Side-chain replacements in an antibody against an HPr domain

The target is an HPr domain-containing protein from Eubacteriales, possibly one domain of a longer chain.

Target sequence: MSKKELVVGTSLVERPIAMLVQTAGRYASELHLQMDNKNINLKSIMGVISIGNLVGHDVVISADGPDEEEALEAIVEFLS

The site combines helical residues (A18, V21, Q22, I45, M46, G47, I49, S50), strand residues (E30, H32, N39, I40, N41) and the loop residues K43 and S44.

The binder is an antibody Fv, which starts as: VH: DVQLQESGPSLVKPSQTLSLTCSVTGDSSSSDDWSWIRKFPGNRLEYMGYVDFDGEAYYNPSLKSRISITRDTSKNQYYLDLNSVTTEDTATYYCANDQFDYWGQGTLVTVSA VL: DIVLTQSPATLSVTPGNSVSLSCRASQSEYSIFHWYQQKSHESPRLLIKYASTRASGIPSRFSGSGSGTDFTLSINSVETEDFGMYFCQQIPPNGATFGGGTKLEIK

Predicted complex (target, then binder):
């Protein structure tokens, strides 16, 4: 399992939330976003849509699986 | 591959609770959230809600006072309880994964006196 | 409340001809958009995800387009196995909604 903390950047303002779910779906690893007391599966359409505004929040991204390093980097880049 | 199967009674009386089980087999490791959807006579589909990995649920506001969706992680089973049913709850009930690419075959539940 | 309006309600077509099915959403913000096929006595089958991406195993004669509030499912050279119901789905932040469906039938 690999994890990274970040503050969600303004790139998300220009990108549809659907692209985050699609990006997560390209990887075999499990992918989660933790914000406050919520732990969101990044492959879940309903879960991701329900998050609301992420910009400026402190989050932890976790990846667990055969491609976890690649998956983590892709999600972190998407959210930067 | 993942396989979903709905089970429960096919006939429920008005005012009772409708209880269904979704049993998931195969490689379900890529899916964390599990949804319930129903199809009314006349081909109208309604999304009912889902339960997430942590056991927290989201419900369609039209059902929020009557619905409960829960999970048993050790059995890989997901449950729908719909309280105080009426004949308008007669429908085919489906479970589906969080990407909506796997669905159960559906179970028809008739609410009738 | 989000309303999805599918048109036409019924579409009669001779096999070999092409058709387009319309789905209009009352609101567009933060939406994900899918298309499904459902034949009699079967479960819904995901055809098009994210408005324009074919789901696994879906023939190339199916394509999706559109954005905002107007979405189209196109079927080039309809085959006999394509007859049945077609549903659109929109997934906004506060719930999911299905359209009323379009029945594709033989002319």
């Amino acid at each position: 399992m690999s994890k990274k903390e970040l503050v969600v950047g303004t790139s998300l303002v220009e990108r549809p939330i659907a692209m985050l779910v699609q990006t997560a779906g390209r990887y075999a690893s499990e992918l989660h976003l933790q914000m406050d007391n919520k732990n969101i599966n990044l492959k879940s359409i309903m879960g991701v849509i329900s998050i609301g505004n992420l910009v400026g929040h402190d989050v932890v991204i976790s990846a667990d699986g055969p491609d976890e390093e690649e998956a983590l980097e892709a999600i972190v880049e998407f959210l930067s | 591959d993942v396989q979903l199967q709905e089970s429960g009674p096919s006939l429920v009386k008005p005012s009772q609770t409708l209880s269904l089980t979704c049993s998931v087999t195969g490689d379900s490791s890529s899916s964390d959230d599990w949804s319930w959807i129903r199809k009314f006579p006349g081909n109208r589909l309604e999304y009912m809600g889902y339960v997430d990995f942590d056991g927290e649920a989201y419900y369609n506001p039209s059902l929020k006072s009557r619905i409960s969706i829960t999970r048993d992680t050790s059995k890989n089973q997901y449950y729908l309880d719909l309280n105080s049913v009426t004949t308008e709850d007669t429908a085919t009930y489906y479970c589906a994964n969080d990407q909506f690419d796997y669905w159960g075959q559906g179970t028809l539940v008739t609410v009738s006196a | 409340d989000i309303v999805l309006t599918q048109s036409p309600a019924t579409l009669s077509v001779t096999p070999g001809n092409s058709v387009s099915l319309s789905c209009r959403a009352s609101q567009s913000e933060y939406s994900i958009f899918h298309w499904y096929q459902q034949k009699s006595h079967e479960s819904p089958r995901l055809l098009i995800k994210y408005a324009s991406t074919r789901a696994s195993g879906i023939p190339s004669r199916f394509s999706g387009s559109g954005s905002g509030t107007d979405f189209t499912l196109s079927i080039n050279s309809v085959e006999t196995e394509d007859f049945g119901m077609y549903f659109c789905q929109q997934i906004p932040p506060n719930g999911a909604t299905f359209g009323g469906g379009t029945k594709l039938e033989i002319k």

Binder residues carry H: for the heavy chain or L: for the light chain, and target residues have no prefix. Numbering is sequential along each chain and follows no antibody scheme. Each trial is compared with the template, the best design so far. All structures and effects come from computed predictions, and none is measured.

Trial 1. Problem: Is the L:P93Y variant worth synthesizing for tighter binding? Solution: Probably not; predicted binding looks unchanged. A large aromatic replaces a rigid proline in CDR-L3, but neither the starting design nor the variant has a reliable placement on the target, so no contacts can be compared.

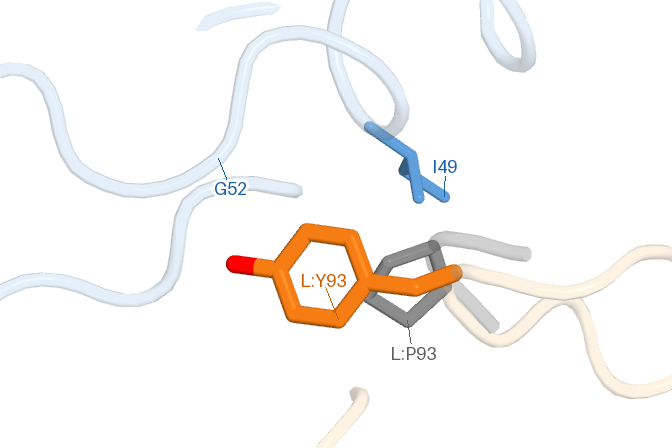
L:P93Y near target I49 and G52, with the old side chain gray, the new one orange and target residues blue. Each close-up shows one of several predicted models, with close polar atoms joined by dashes; the text follows the consensus of the predictions, so the two can differ.

Trial 2. Problem: With H:Y50F and L:Y50K, would the binder hold the target more firmly? Solution: No, less firmly, by prediction. CDR-H2 loses a hydroxyl, and CDR-L2 trades a ring for a positive charge. The docking remains uncertain, and neither replacement can be singled out.

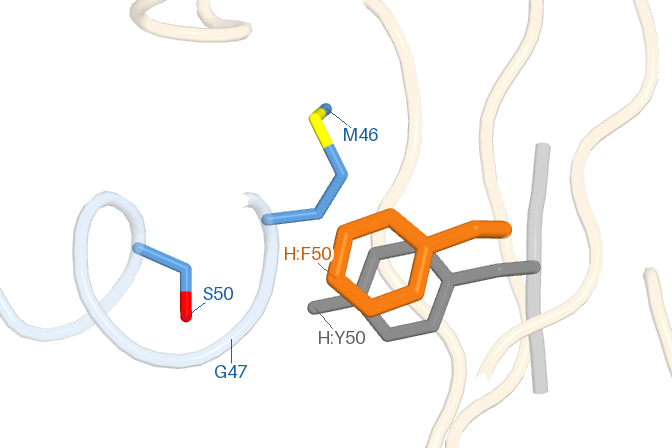
H:Y50F near target M46, G47 and S50.

Trial 3. Problem: Could L:I91Y weaken the interaction? Solution: Unlikely; it is expected to stay similar. Tyrosine adds bulk and a polar tip to CDR-L3, yet the binder still finds no settled position.

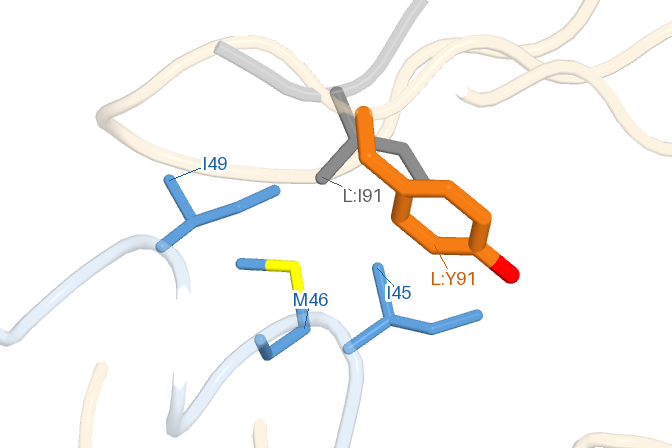
L:I91Y near target I45, M46 and I49.

Trial 4. Problem: Is a variant with H:F100L and L:A96K worth making? Solution: No, it is predicted to bind worse. CDR-H3 loses an aromatic ring while CDR-L3 gains a long, charged side chain. No dependable contacts explain the decline.

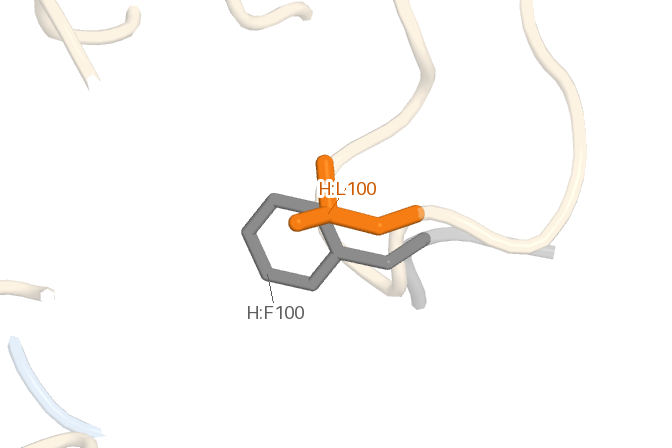
H:F100L, with the old binder laid onto the new pose and no target residue close enough to draw.

Trial 5. Problem: Would H:Y50I with L:I32R give a firmer hold? Solution: No, the modelled hold is weaker. A branched side chain replaces the CDR-H2 ring, and a charge replaces a hydrophobic group in CDR-L1. With the placement unresolved, the cause stays open.

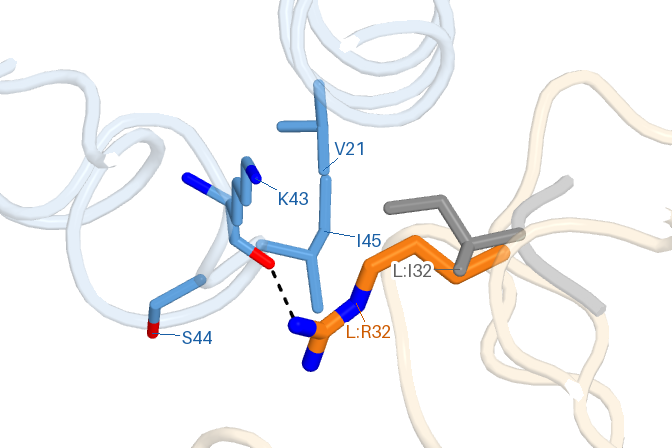
L:I32R near target V21, K43, S44 and I45, with the old binder laid onto the new pose.

Trial 6. Problem: Could H:D33K with H:D54A weaken the interaction? Solution: Yes, the prediction is that it does. One negative charge is reversed in CDR-H1 and another removed from CDR-H2. Again there is no trustworthy interface to inspect.

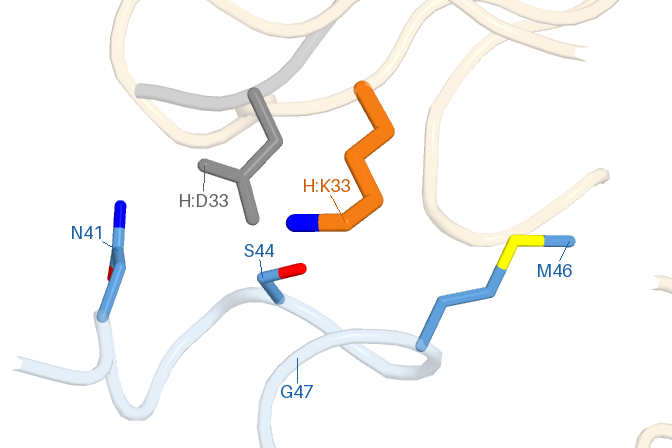
H:D33K near target N41, S44, M46 and G47.

Trial 7. Problem: Do H:D33R and L:Y50R merit synthesis? Solution: No, computed binding is worse, and the docking is still unsettled. Every variant so far with a positive charge at H:33 or L:50 has lost ground, although always with a second replacement present.

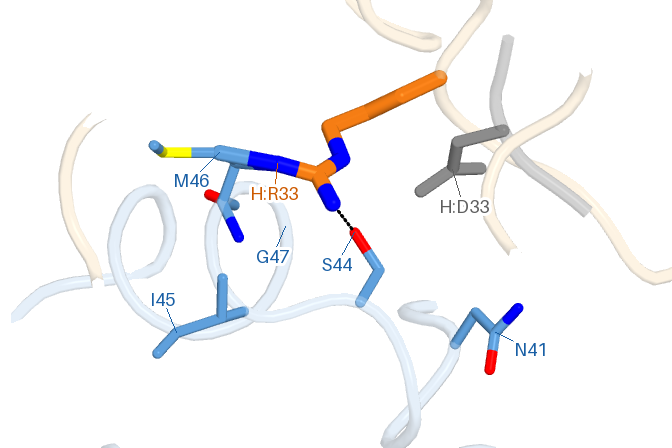
H:D33R near target N41, S44, I45, M46 and G47.

Trial 8. Problem: Would H:D54R tighten the grip? Solution: No, it is predicted to hold about as firmly as before. Reversing this CDR-H2 charge yields no reliable binding mode, and the starting design remains the template.

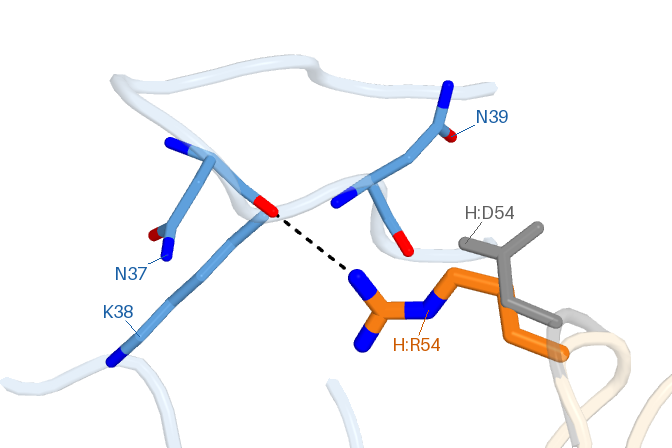
H:D54R near target N37, K38 and N39.

Trial 9. Problem: Could H:D54E with H:Q99H weaken the interaction? Solution: Unlikely; the pair is predicted to strengthen it. A credible complex appears where there was none. In CDR-H3, H:H99 hydrogen-bonds to the backbone of K43, while H:E54 only grazes N39. Histidine's fairly rigid, polar ring may help anchor the binder at the target loop, but the replacements are not tested apart. Both enter the template.

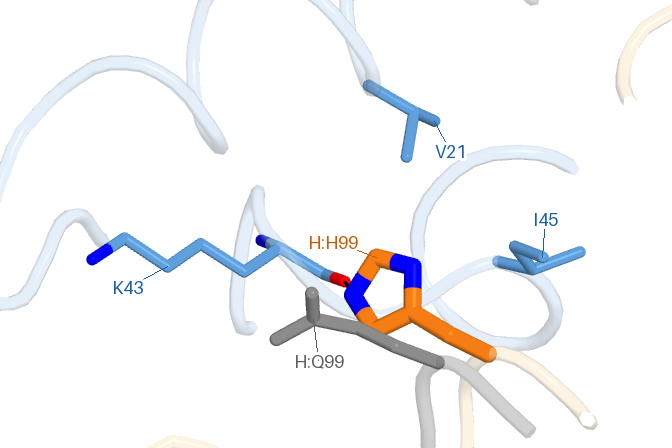
H:Q99H near target V21, K43 and I45.

Trial 10. Problem: Is H:D32H worth making for tighter binding? Solution: Probably not; predicted binding hardly moves. In CDR-H1, the aspartate both touches N41 and hydrogen-bonds to it, whereas histidine keeps only the touch. That bond seems dispensable, so the template stands.

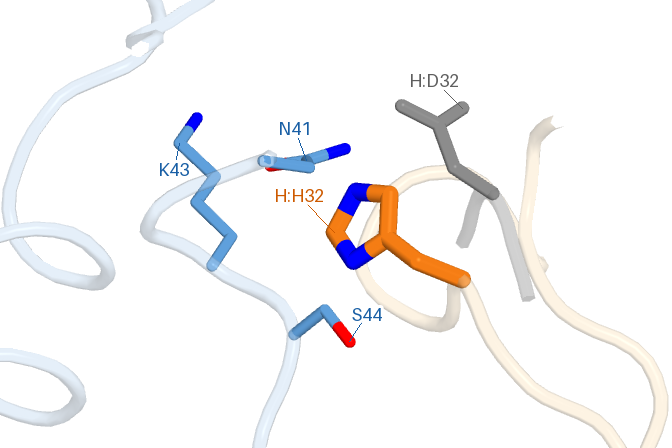
H:D32H near target N41, K43 and S44.

Trial 11. Problem: With H:Y50W and L:Y50T, would the hold be firmer? Solution: No, it is modelled as about equally firm. Tryptophan keeps the tyrosine's contact with M46 and extends to G47, and H:H99 now meets I45. However, L:Y50 lies against A18 and Q22, while the smaller threonine just brushes A18. Gains and losses may cancel, and neither replacement is kept.

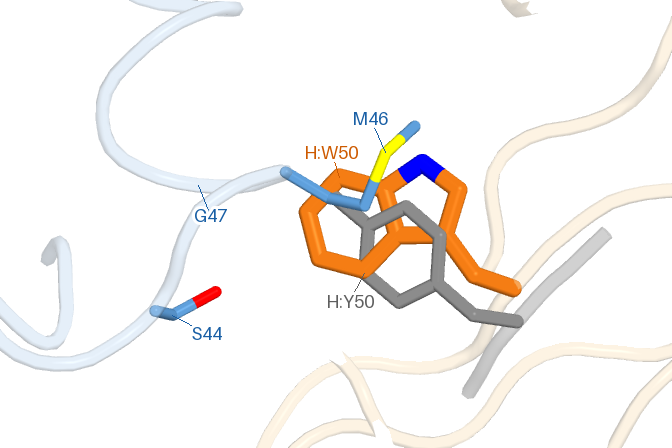
H:Y50W near target S44, M46 and G47.

Trial 12. Problem: Could H:D33T with H:F53W weaken the interaction? Solution: Unlikely; it is expected to stay similar. Position H:33 gives up its hydrogen bond to S44 and leans on M46, while H:D98 bonds to S44 and the I45 backbone. In CDR-H2, phenylalanine's contacts with H32, N39 and N41 give way to tryptophan's with I40 and G47, plus a hydrogen bond to the N39 backbone. This looks like an even exchange, and the template is unchanged.

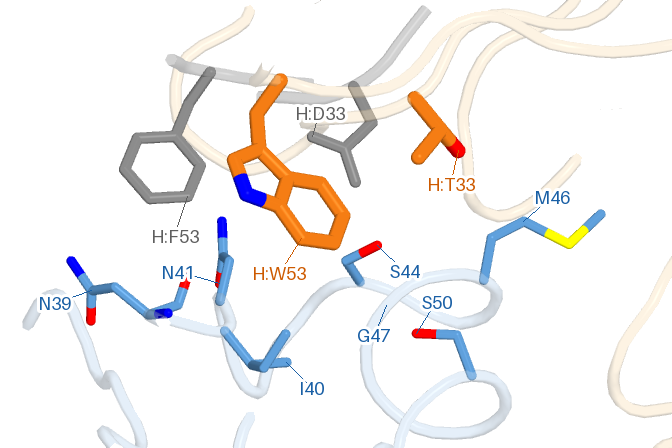
H:F53W and H:D33T near target N39, I40, N41, S44, M46 and G47.

Trial 13. Problem: Is a variant with H:D32E and H:D33S worth synthesizing? Solution: Probably not; computed binding is much the same. Glutamate preserves aspartate's contact and hydrogen bond with N41. Serine leaves S44 for M46, and H:D98 again takes over S44, also bonding to the M46 backbone. The S44 hydroxyl apparently accepts an acidic partner from either loop. The pair is not retained.

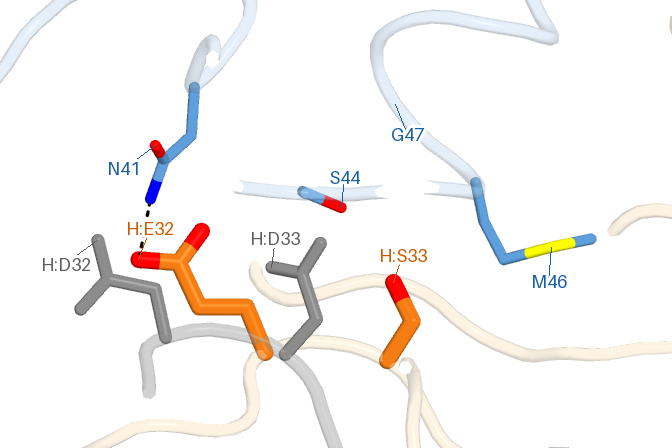
H:D32E and H:D33S near target N41, S44, M46 and G47.

Trial 14. Problem: Would H:S31D make the binder hold more firmly? Solution: Yes, more firmly, by prediction. This CDR-H1 serine has no consistent partner, but aspartate hydrogen-bonds to target H32 and, through its own backbone, to N41. H:H99 also gains contact with I45. These additions seem to outweigh both the nearby negative charge of E30 and the loss of the bond from H:D32 to N41. H:D31 joins the template.

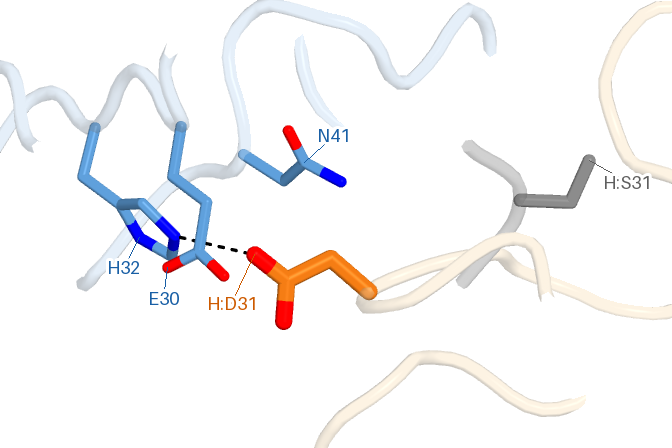
H:S31D near target E30, H32 and N41, with the old binder laid onto the new pose.

Trial 15. Problem: Could H:D33E with L:G95T weaken the interaction? Solution: Unlikely; modelled binding strengthens. Glutamate keeps the hydrogen bond to S44, and threonine in CDR-L3, like glycine, only skims M46. The gains lie elsewhere: H:D31 settles against E30, H:F53 reaches I40, and H:D98 bonds to S44. A longer acid or a stiffer loop might seat the binder better, but the credit cannot be divided. Both are carried forward.

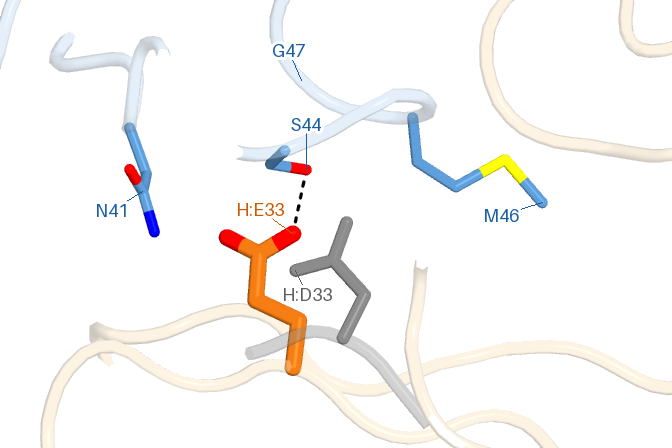
H:D33E near target N41, S44, M46 and G47.

Trial 16. Problem: Is H:Y50Q worth making for tighter binding? Solution: Yes, the prediction favors it. Glutamine rests against M46 as tyrosine does. Around it, H:Y58 replaces H:Y47 as a partner for M46, and the backbone of L:N94 gains a hydrogen bond to S50, while H:D98 loses S44 and I45. The slimmer, flexible side chain may let the neighboring loops fit the helix better. H:Q50 enters the template.

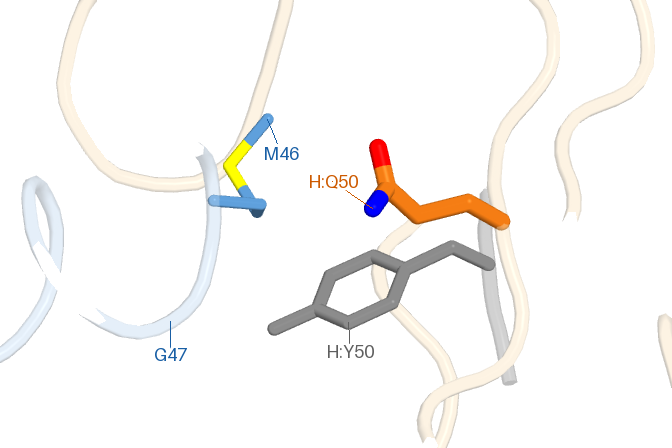
H:Y50Q near target M46 and G47.

Trial 17. Problem: Would L:P93V give a firmer hold? Solution: No, the predicted hold is far weaker. Valine still touches I49, as proline does, but the backbone bond from L:N94 to S50 disappears. Proline's ring probably shapes CDR-L3 for that bond. The indifference to L:P93Y in trial 1 fits this reading, since that template has no settled interface to lose. Proline stays.

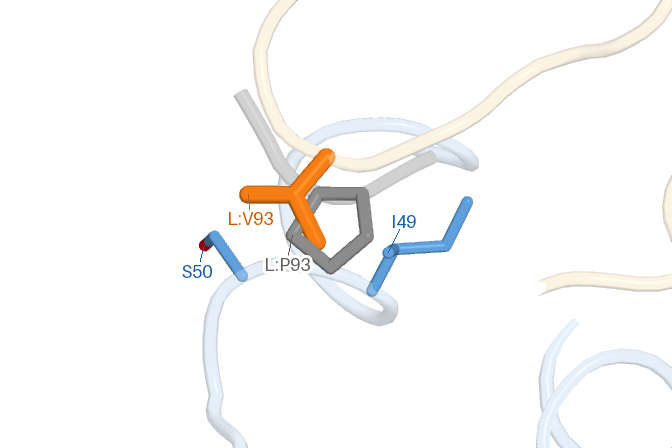
L:P93V near target I49 and S50.

The best design is the one from trial 16, carrying H:S31D, H:D33E, H:Y50Q, H:D54E, H:Q99H and L:G95T. It is predicted to bind far better than the start, and its interface is modelled with confidence.

Final sequence: VH: DVQLQESGPSLVKPSQTLSLTCSVTGDSSSDDEWSWIRKFPGNRLEYMGQVDFEGEAYYNPSLKSRISITRDTSKNQYYLDLNSVTTEDTATYYCANDHFDYWGQGTLVTVSA VL: DIVLTQSPATLSVTPGNSVSLSCRASQSEYSIFHWYQQKSHESPRLLIKYASTRASGIPSRFSGSGSGTDFTLSINSVETEDFGMYFCQQIPPNTATFGGGTKLEIK

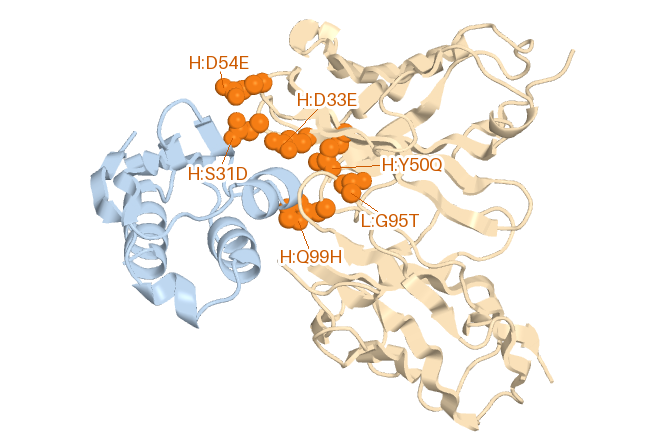
The whole final complex, with the target pale blue, the binder pale orange and side chains that differ from the start shown as orange spheres.

The predictions favor hydrogen bonds along the target's strands and loop: aspartate at H:31 for H32 and N41, an acid at H:33 for S44, and histidine at H:99 for the K43 backbone. An aromatic ring at H:53 covers H32, N39 and N41.

On the helices, they favor uncharged, mostly hydrophobic partners. L:I32, L:I91 and H:H99 surround I45, L:Y30 and L:P93 meet I49, and L:Y50 covers Q22 and shares A18 with L:I32. M46 lies against H:Y58 and H:Q50, with glutamine preferred to tyrosine at H:50.

The clearest thing to avoid is disturbing L:P93 and the neighboring backbone bond to S50, even with a side chain of similar size. Positive charges at H:33, L:32, L:50 and L:96 are also disfavored, though that evidence comes only from paired replacements in uncertain complexes.